# A nanobody at an acidic face of a DUF302 protein

Carboxylates are hard to bury: a binder that displaces their water must offer charges or hydrogen bonds in return. Our target, a DUF302 domain-containing protein from unclassified Gammaproteobacteria, presents many on its helices and strands, beside a small hydrophobic patch.

Target: MLFCLLPNSVLAENIDAQFKPLKTGGAWVYSVKAEFDDVKDSVVEAIESRGMVISYVSHAESMLARTASTIGGKVVYSDAEVLLFCKANLAHRLVEANPHNLVLCPYAMSVYALADEPARIYVGIRAPQTKVAEYRAVHDLLVGVIVEALAEQ

Starting nanobody: QVQLQESGGGLVQPGGSLRLSCAASGRGLSVYALGWFRQAPGKGREFVASISRLSGSTDYTDSVKGRFTISRDNAKNTMYLQMNNLKPEDTATYYCARSRRSYTSRAEEEYRHWGQGTQVTVSS

Predicted starting complex, target first:
């Protein structure tokens, strides 16, 4: 909170330098050393304080852990959840431009930690759909949520 | 940074009713499930009821089914436990707790934030 009261140019440059995503596999992935529950709380707060409602939470770690022995798979995550949400005005702009843009809703934000490094928490989104002009506002919103959440750590 | 505050406890005769409230403030965060646990003197803390704030799904321990009703008011970040037909064995300190998950759970370890507790005493 108080960091927003520092000179904007100094604070903005430090945040940008600290929060560069790893761009891999069609994803933008940010990380920070923190506790999983603290990062998740900050992400949820950044979403909800913007007036958005999280419509669903996928508990990916539980699903993967339950099925790992059946498939012979490994335990990859110590925690992994996917938050699904939308912002109504941006959703209307997307589908009014092209009704097939529905495939870009709802937004998914993943919060997770790897089993072998549980103190590093990842927050990830899909790479922006650059061929859809209306998606720029969505992507900026999602990055804003992530940056705000990680800055609280 | 979440603060959970129980209220509504007190002394009541067998067969009576009480309604407990749990107000979540600070980082109340409506996505997480809430639960009620209780601890009688000399005993461990036991699960009573929980509610998913996303879906409204509820779960109850067997000894309170049909007598207790958990409900929520997401706009106020408050959950309630209506306790009817109270029995002496319901005497305990009642705690509200916030889960780290959005689904209901009986597992105490899934609840990372706890209130201070409110006393319920059922006695003649």
């Amino acid at each position: 909170m108080l960091f927003c009261l520092l000179p904007n140019s100094v604070l903005a440059e430090n945040i940008d330098a600290q929060f560069k995503p790893l761009k891999t596999g069609g994803a933008w992935v940010y990380s920070v050393k923190a506790e999983f529950d603290d990062v998740k709380d900050s992400v949820v707060e950044a979403i909800e304080s913007r007036g958005m409602v999280i419509s669903y939470v996928s508990h990916a770690e539980s699903m993967l852990a339950r099925t790992a022995s059946t498939i012979g798979g490994k335990v990859v995550y110590s925690d992994a959840e996917v938050l699904l949400f939308c912002k109504a005005n941006l959703a209307h702009r997307l589908v009014e431009a092209n009704p097939h843009n529905l495939v870009l809703c709802p937004y998914a934000m993943s919060v997770y930690a790897l089993a072998d490094e549980p103190a590093r928490i990842y927050v990830g989104i899909r790479a922006p759909q650059t061929k859809v002009a209306e998606y720029r506002a969505v992507h900026d919103l999602l990055v804003g949520v992530i940056v705000e959440a990680l800055a609280e750590q | 940074q979440v603060q959970l505050q129980e209220s509504g406890g007190g002394l009541v005769q067998p067969g009576g009713s009480l309604r407990l409230s749990c107000a979540a403030s600070g980082r109340g965060l409506s996505v997480y499930a809430l639960g009620w646990f209780r601890q009688a003197p000399g005993k461990g803390r036991e699960f009573v009821a929980s509610i998913s704030r996303l879906s409204g799904s509820t779960d109850y321990t067997d000894s309170v089914k049909g007598r207790f009703t958990i409900s929520r008011d997401n706009a106020k970040n408050t959950m309630y436990l209506q306790m009817n037909n109270l029995k002496p064995e319901d005497t305990a300190t009642y705690y509200c707790a916030r889960s780290r998950r959005s689904y209901t759970s009986r597992a105490e370890e899934e609840y990372r934030h706890w209130g201070q507790g409110t006393q319920v005493t059922v006695s003649s």

Every structure and binding outcome here is a model's computed judgment, not a measurement. Numbering is sequential along each chain, rather than following an antibody scheme. Edited residues belong to the binder, and the partners they touch belong to the target.

## CDR1 on the helix, CDR3 on the strands

The first candidate combines Ser30Tyr and Tyr32Phe in CDR1. Ser30 hydrogen-bonds to Glu48, while Tyr32 packs against Lys40 and hydrogen-bonds to Asp41. These substitutions greatly reduce predicted affinity, and no reliable pose emerges. Phenylalanine lacks the hydroxyl for Asp41, and tyrosine may be too bulky at 30.

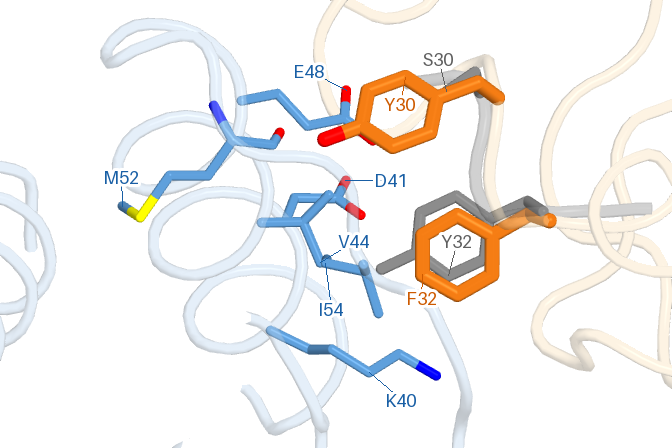
Ser30Tyr and Tyr32Phe overlaid on the earlier pose, with old side chains gray, new ones orange, and target residues, including Asp41 and Glu48, blue. Throughout, dashed lines are the polar contacts of just the one model drawn; the discussion ignores those that don't recur across predictions.

Arg101Gln and Ser102Lys alter CDR3. Arg101 forms salt bridges with Glu61, Asp79 and Glu81, close to the like-charged Lys40; Ser102 touches Val57 and hydrogen-bonds to His59. The pair leaves a much weaker predicted binder, with no settled placement. Moving the positive charge along by one residue apparently cannot serve that acidic cluster.

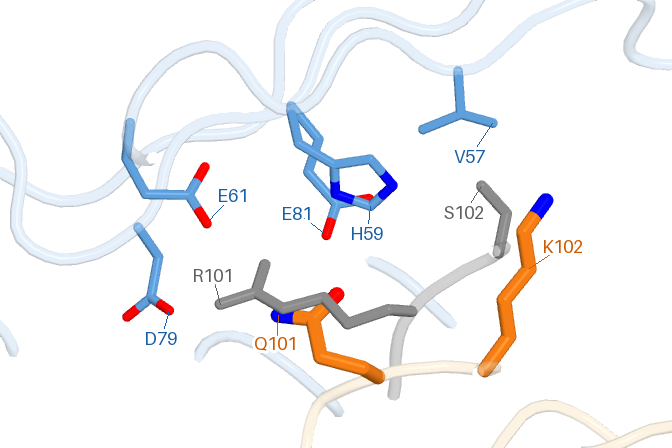
Arg101Gln and Ser102Lys beside target His59, Glu61, Asp79 and Glu81.

Leu29Phe and Tyr32Trp enlarge Leu29, which lies against Asp41, Val44 and Glu45, and Tyr32, the partner of Lys40 and Asp41. The modelled complex seems far more loosely bound, its geometry uncertain. Larger rings may not fit against the helix.

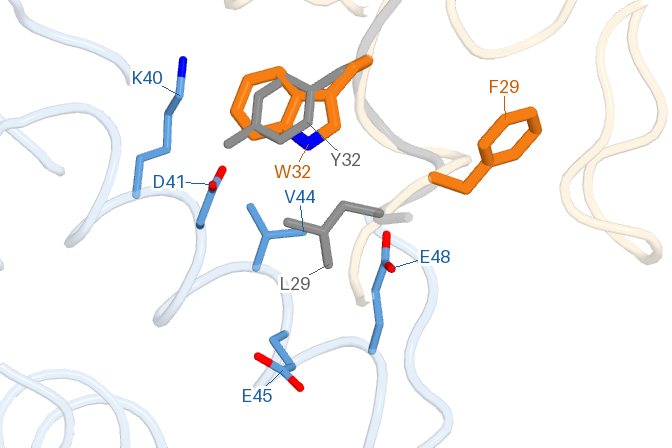
Leu29Phe and Tyr32Trp overlaid on the earlier pose near target Lys40, Asp41 and Val44.

## The hydrophobic patch and the helix edge

Next come Arg53Trp in CDR2 and Tyr103Arg in CDR3. Arg53 has no persistent partner, and Tyr103 rests on His59. Predicted binding improves, making this the best design so far. Trp53 packs against target Ile54, Tyr56 and Val57, while Arg103 finds no stable contact. Binder Val31 also reaches Val57, and Arg101 no longer crowds Lys40. Covering the hydrophobic patch plausibly helps, though neither edit is tested alone.

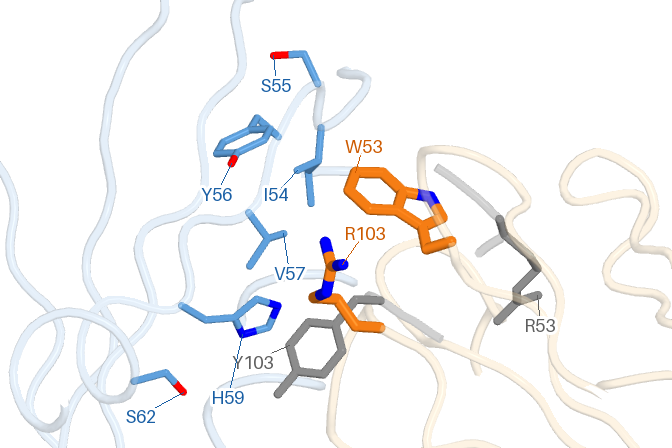
Arg53Trp and Tyr103Arg with target Ile54, Tyr56, Val57 and His59.

Arg27Lys comes with Ser99Pro. Arg27 lies against Asp41 and Glu45 and pairs with Asp41 and Glu152; Ser99 has no regular contact. The edits may render the binder more potent, by prediction, and both are kept. Lys27 retains the packing and the Glu152 bridge, and Pro99 stays out of contact. Elsewhere, binder Arg98 gains a bridge to Asp37 as Arg100 loses one, Arg101 trades Glu81 for the Ser78 backbone, and Trp53 leaves Ile54. Proline may brace CDR3 in this arrangement.

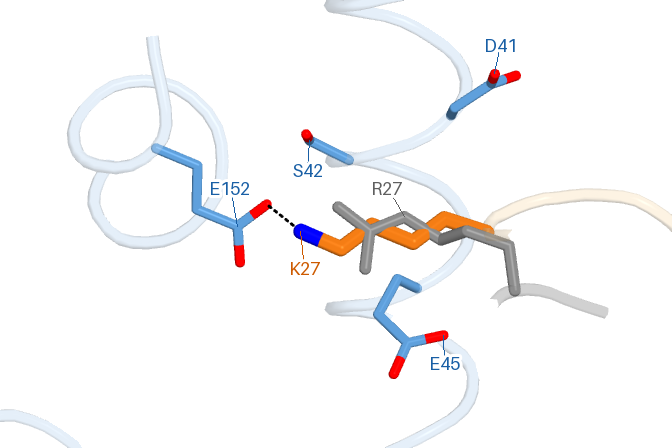
Arg27Lys near target Asp41, Glu45 and Glu152.

## Small residues in and around the interface

Ser30Arg and Ser102Asp put charges in place of serines. Ser30 bonds to Glu48; Ser102 now hydrogen-bonds to Lys40 and Glu81 and touches Val57. Computed affinity falls sharply, and the model cannot place the binder confidently. Aspartate could repel Glu81, and arginine, despite complementing Glu48, may need too much room.

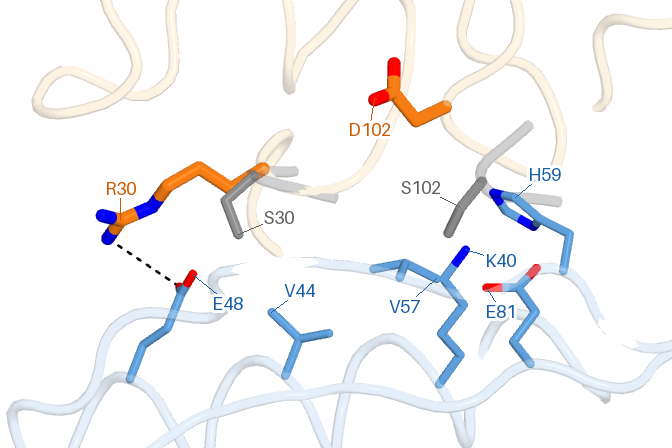
Ser30Arg and Ser102Asp with target Lys40, Glu48 and Glu81.

Ser55Asp, Thr104Pro and Glu109Ser change binder residues that have no lasting target contact. They leave a stronger predicted binder, which becomes the best design so far. Pro104 only grazes His59, and the others still lack partners. Contacts do not explain the gain; loop stiffening is one possibility.

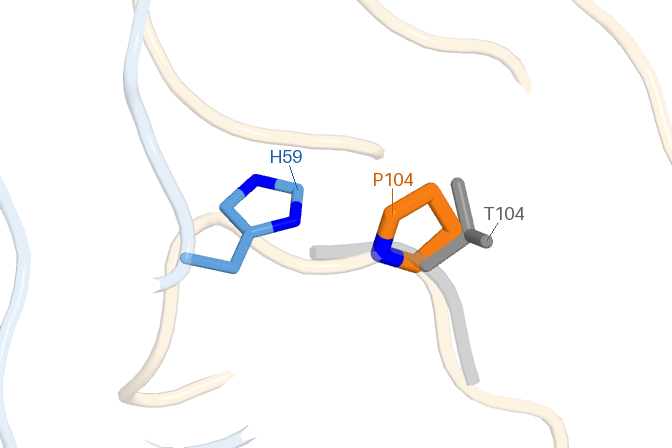
Thr104Pro beside target His59.

## The acidic clusters and the helix face

One candidate joins Leu54Met, Arg101Pro and Arg112Ser. Binder Leu54 rests on Tyr56, Arg101 bridges Glu61 and Asp79, and Arg112 touches Glu35 and bridges Asp37 and Asp38. The complex seems much more loosely bound in the prediction and has no dependable pose. Removing both arginines probably leaves those carboxylates uncompensated.

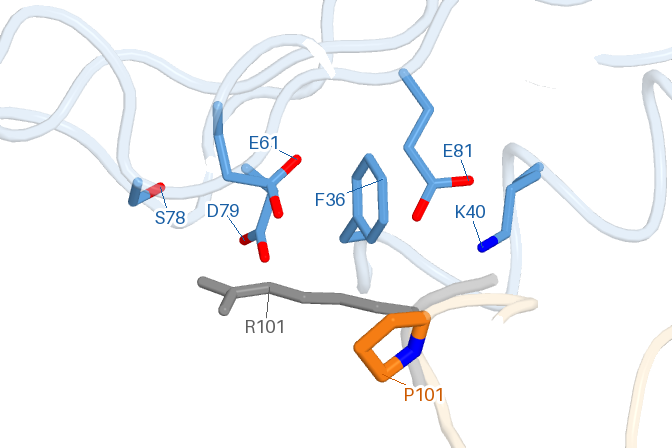
Arg101Pro overlaid on the earlier pose near target Glu61, Ser78 and Asp79.

Gly28Arg and Tyr32Asp return to CDR1, where Gly28 brushes Asp41 and Val44, and Tyr32 lies against Lys40 and bonds to Asp41. Modelled binding worsens greatly, without a convincing pose. Aspartate would face the like-charged Asp41, and position 28 may have little space.

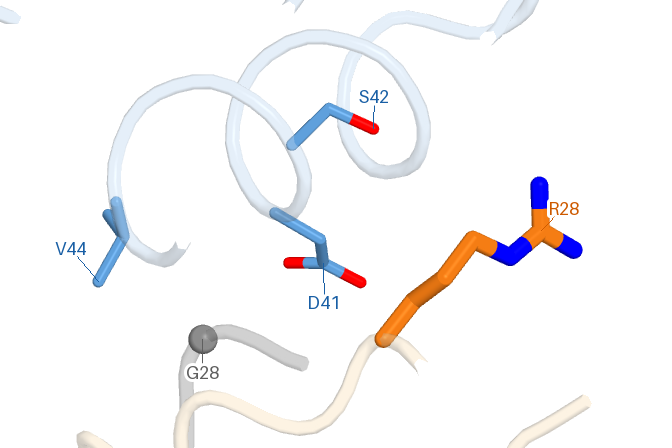
Gly28Arg overlaid on the earlier pose near target Asp41, Ser42 and Val44.

Arg101Trp and Ser102His place rings where Arg101 engages Glu61, Ser78 and Asp79 and Ser102 bonds to Lys40 and Glu81. The binder is expected to be far less potent, and its position is unresolved. Bulky aromatics probably cannot reproduce this polar network.

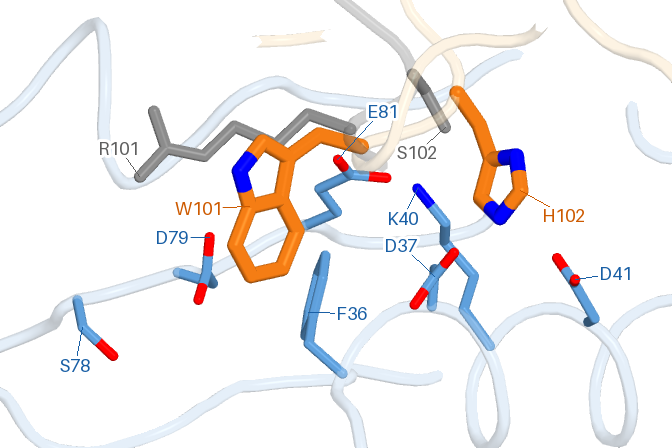
Arg101Trp and Ser102His overlaid on the earlier pose near target Lys40, Asp79 and Glu81.

Val31Met accompanies Arg100Gln. Val31 nestles against target Val44, Ile54 and Val57; Arg100 touches Asp37, bridges Asp79 and makes a backbone hydrogen bond with Lys40. The substitutions strongly reduce predicted affinity, leaving no trustworthy pose. Glutamine forfeits the charge, and methionine may overfill the hydrophobic patch.

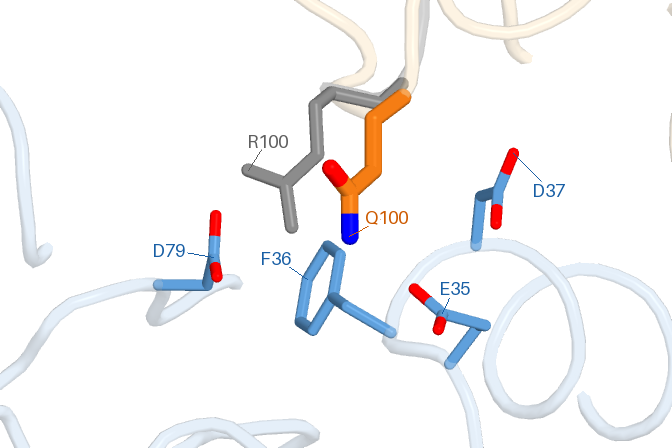
Arg100Gln with target Glu35, Asp37 and Asp79.

Tyr32Leu and Arg112His replace the hydrogen-bond partner of Asp41 and the salt-bridge partner of Asp37 and Asp38. They leave a far weaker computed binder with no clear orientation. Like every replacement tried at 32, leucine lacks the phenolic hydroxyl, and histidine is short and mostly neutral; either could be responsible.

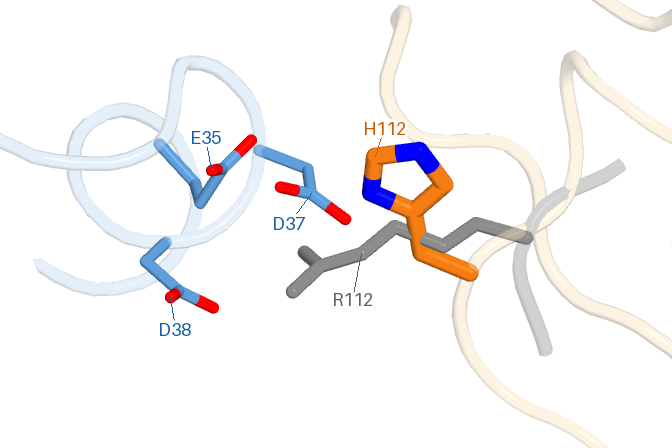
Arg112His beside target Glu35, Asp37 and Asp38.

## CDR2 packing and the rim

Lys27Arg, Val31Ile and Leu54Phe each add bulk. Lys27 pairs with Glu152, Val31 occupies the hydrophobic patch, and binder Leu54 touches Tyr56. The modelled complex seems far looser, with no well-defined pose. Earlier designs dock with Arg27, so crowding at 31 or 54 is the likelier cause.

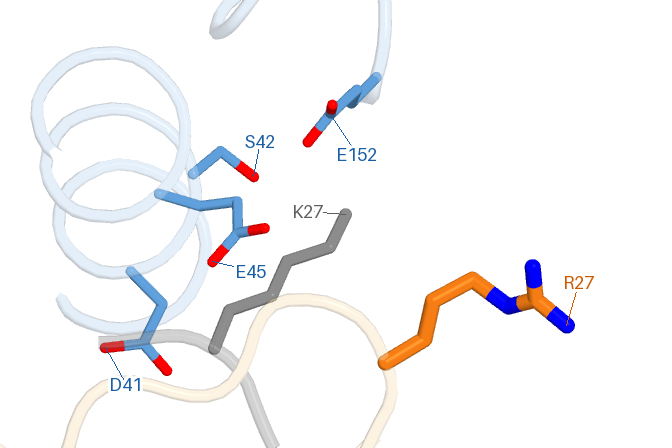
Lys27Arg overlaid on the earlier pose near target Asp41, Glu45 and Glu152.

Leu54Pro and Ser102Thr alter the contact with Tyr56 and the serine that bonds to Lys40 and Glu81. Predicted binding worsens drastically, and docking is inconclusive. Proline may distort CDR2. Threonine keeps a hydroxyl but, like every replacement tried at 102, is larger than serine.

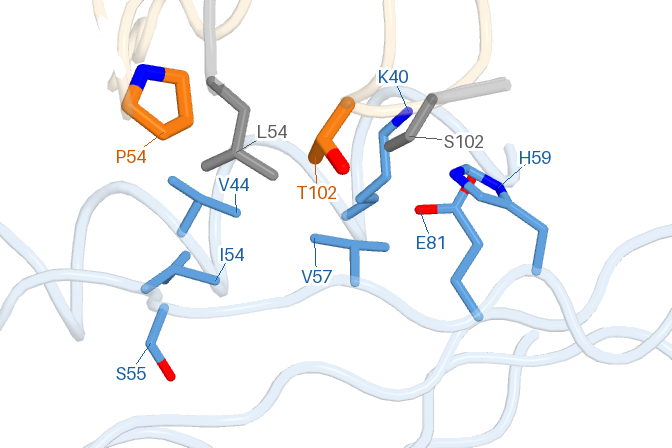
Leu54Pro and Ser102Thr with target Lys40, Val57 and Glu81.

Lys27Arg, Ser109Glu and Arg112Asn form the next candidate. Lys27 bridges Glu152, Ser109 has no partner, and Arg112 bridges Asp37 and Asp38. The edits may render the binder less potent, according to the model. Arg27 adds a hydrogen bond to Ser42 and a bridge to Glu45, but Asn112 manages only a hydrogen bond to Asp37, and binder Ser102 leaves Val57. Glu109 remains unpartnered. Losing charge at 112 and adding acid at 109 plausibly outweigh the new contacts.

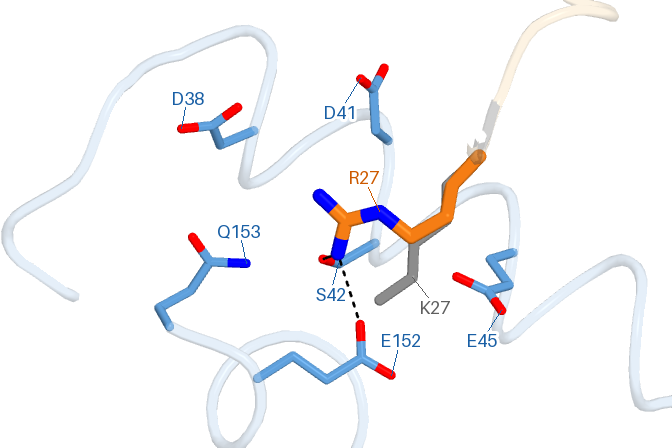
Lys27Arg near target Ser42, Glu45 and Glu152.

Gly28Asp comes with Arg103Met. Gly28 skims Asp41 and Val44, and Arg103 by now packs against His59 and Ser62. Computed affinity drops steeply, with no credible pose. Both edits make the binder more negative against an acidic surface, and any side chain at 28 may disturb CDR1.

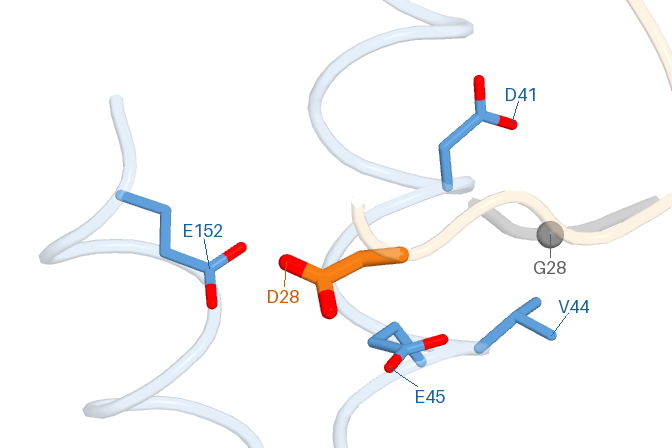
Gly28Asp overlaid on the earlier pose near target Asp41, Val44 and Glu45.

Gly28Val and Pro104Leu enlarge residues that only lightly touch the target, at Asp41 and Val44 and at His59 respectively. They leave a weaker predicted binder. Val28 packs against Asp41, Val44 and Glu45, but Leu104 has no stable partner; binder Lys27 loses its Glu152 bridge and Ser102 loses Val57. Filling the space at 28 may displace CDR1, and removing proline may loosen CDR3.

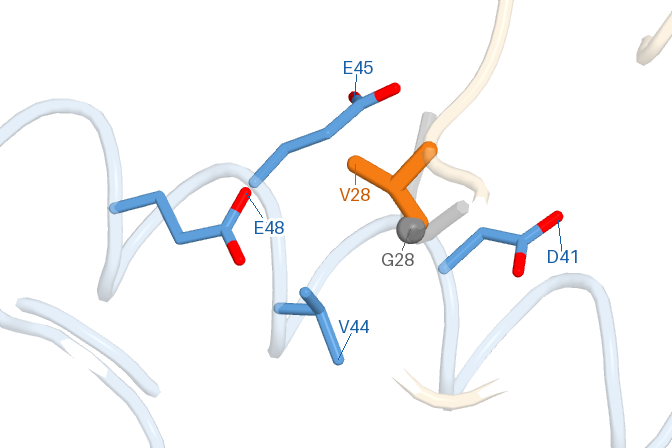
Gly28Val with target Asp41, Val44 and Glu45.

## What this target asks of a binder

The best design overall carries Arg27Lys, Arg53Trp, Ser55Asp, Ser99Pro, Tyr103Arg, Thr104Pro and Glu109Ser. It is predicted to bind far better than the start, with a confidently modelled interface.

Final nanobody: QVQLQESGGGLVQPGGSLRLSCAASGKGLSVYALGWFRQAPGKGREFVASISWLDGSTDYTDSVKGRFTISRDNAKNTMYLQMNNLKPEDTATYYCARPRRSRPSRAESEYRHWGQGTQVTVSS

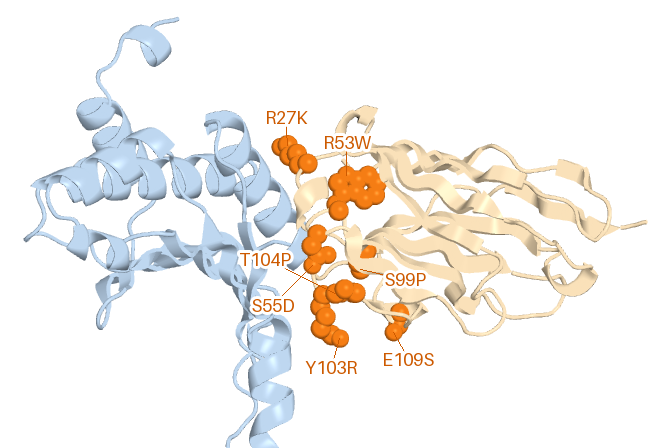
The final complex, with the target pale blue, the binder pale orange and side chains that differ from the start as orange spheres.

The predictions favor positive charge facing the target's carboxylates: binder Arg98 at Asp37 and Asp41, Arg100 at Asp79, Arg101 at Glu61 and Asp79, Arg112 at Asp37 and Asp38, and Lys27 at Glu152. They favor hydroxyls of the existing size at binder Ser30, Tyr32 and Ser102, glycine at 28, and modest hydrophobes at Val31 and Leu54. Trp53 and the CDR3 prolines accompany predicted gains, although none is a firm contact in the final model.

Since edits always come in groups, single-position lessons remain inferences. Still, the predictions argue against neutralizing the contacting CDR3 arginines, placing acids opposite the target's carboxylates, or enlarging the residues that lie closest to the helix and strands.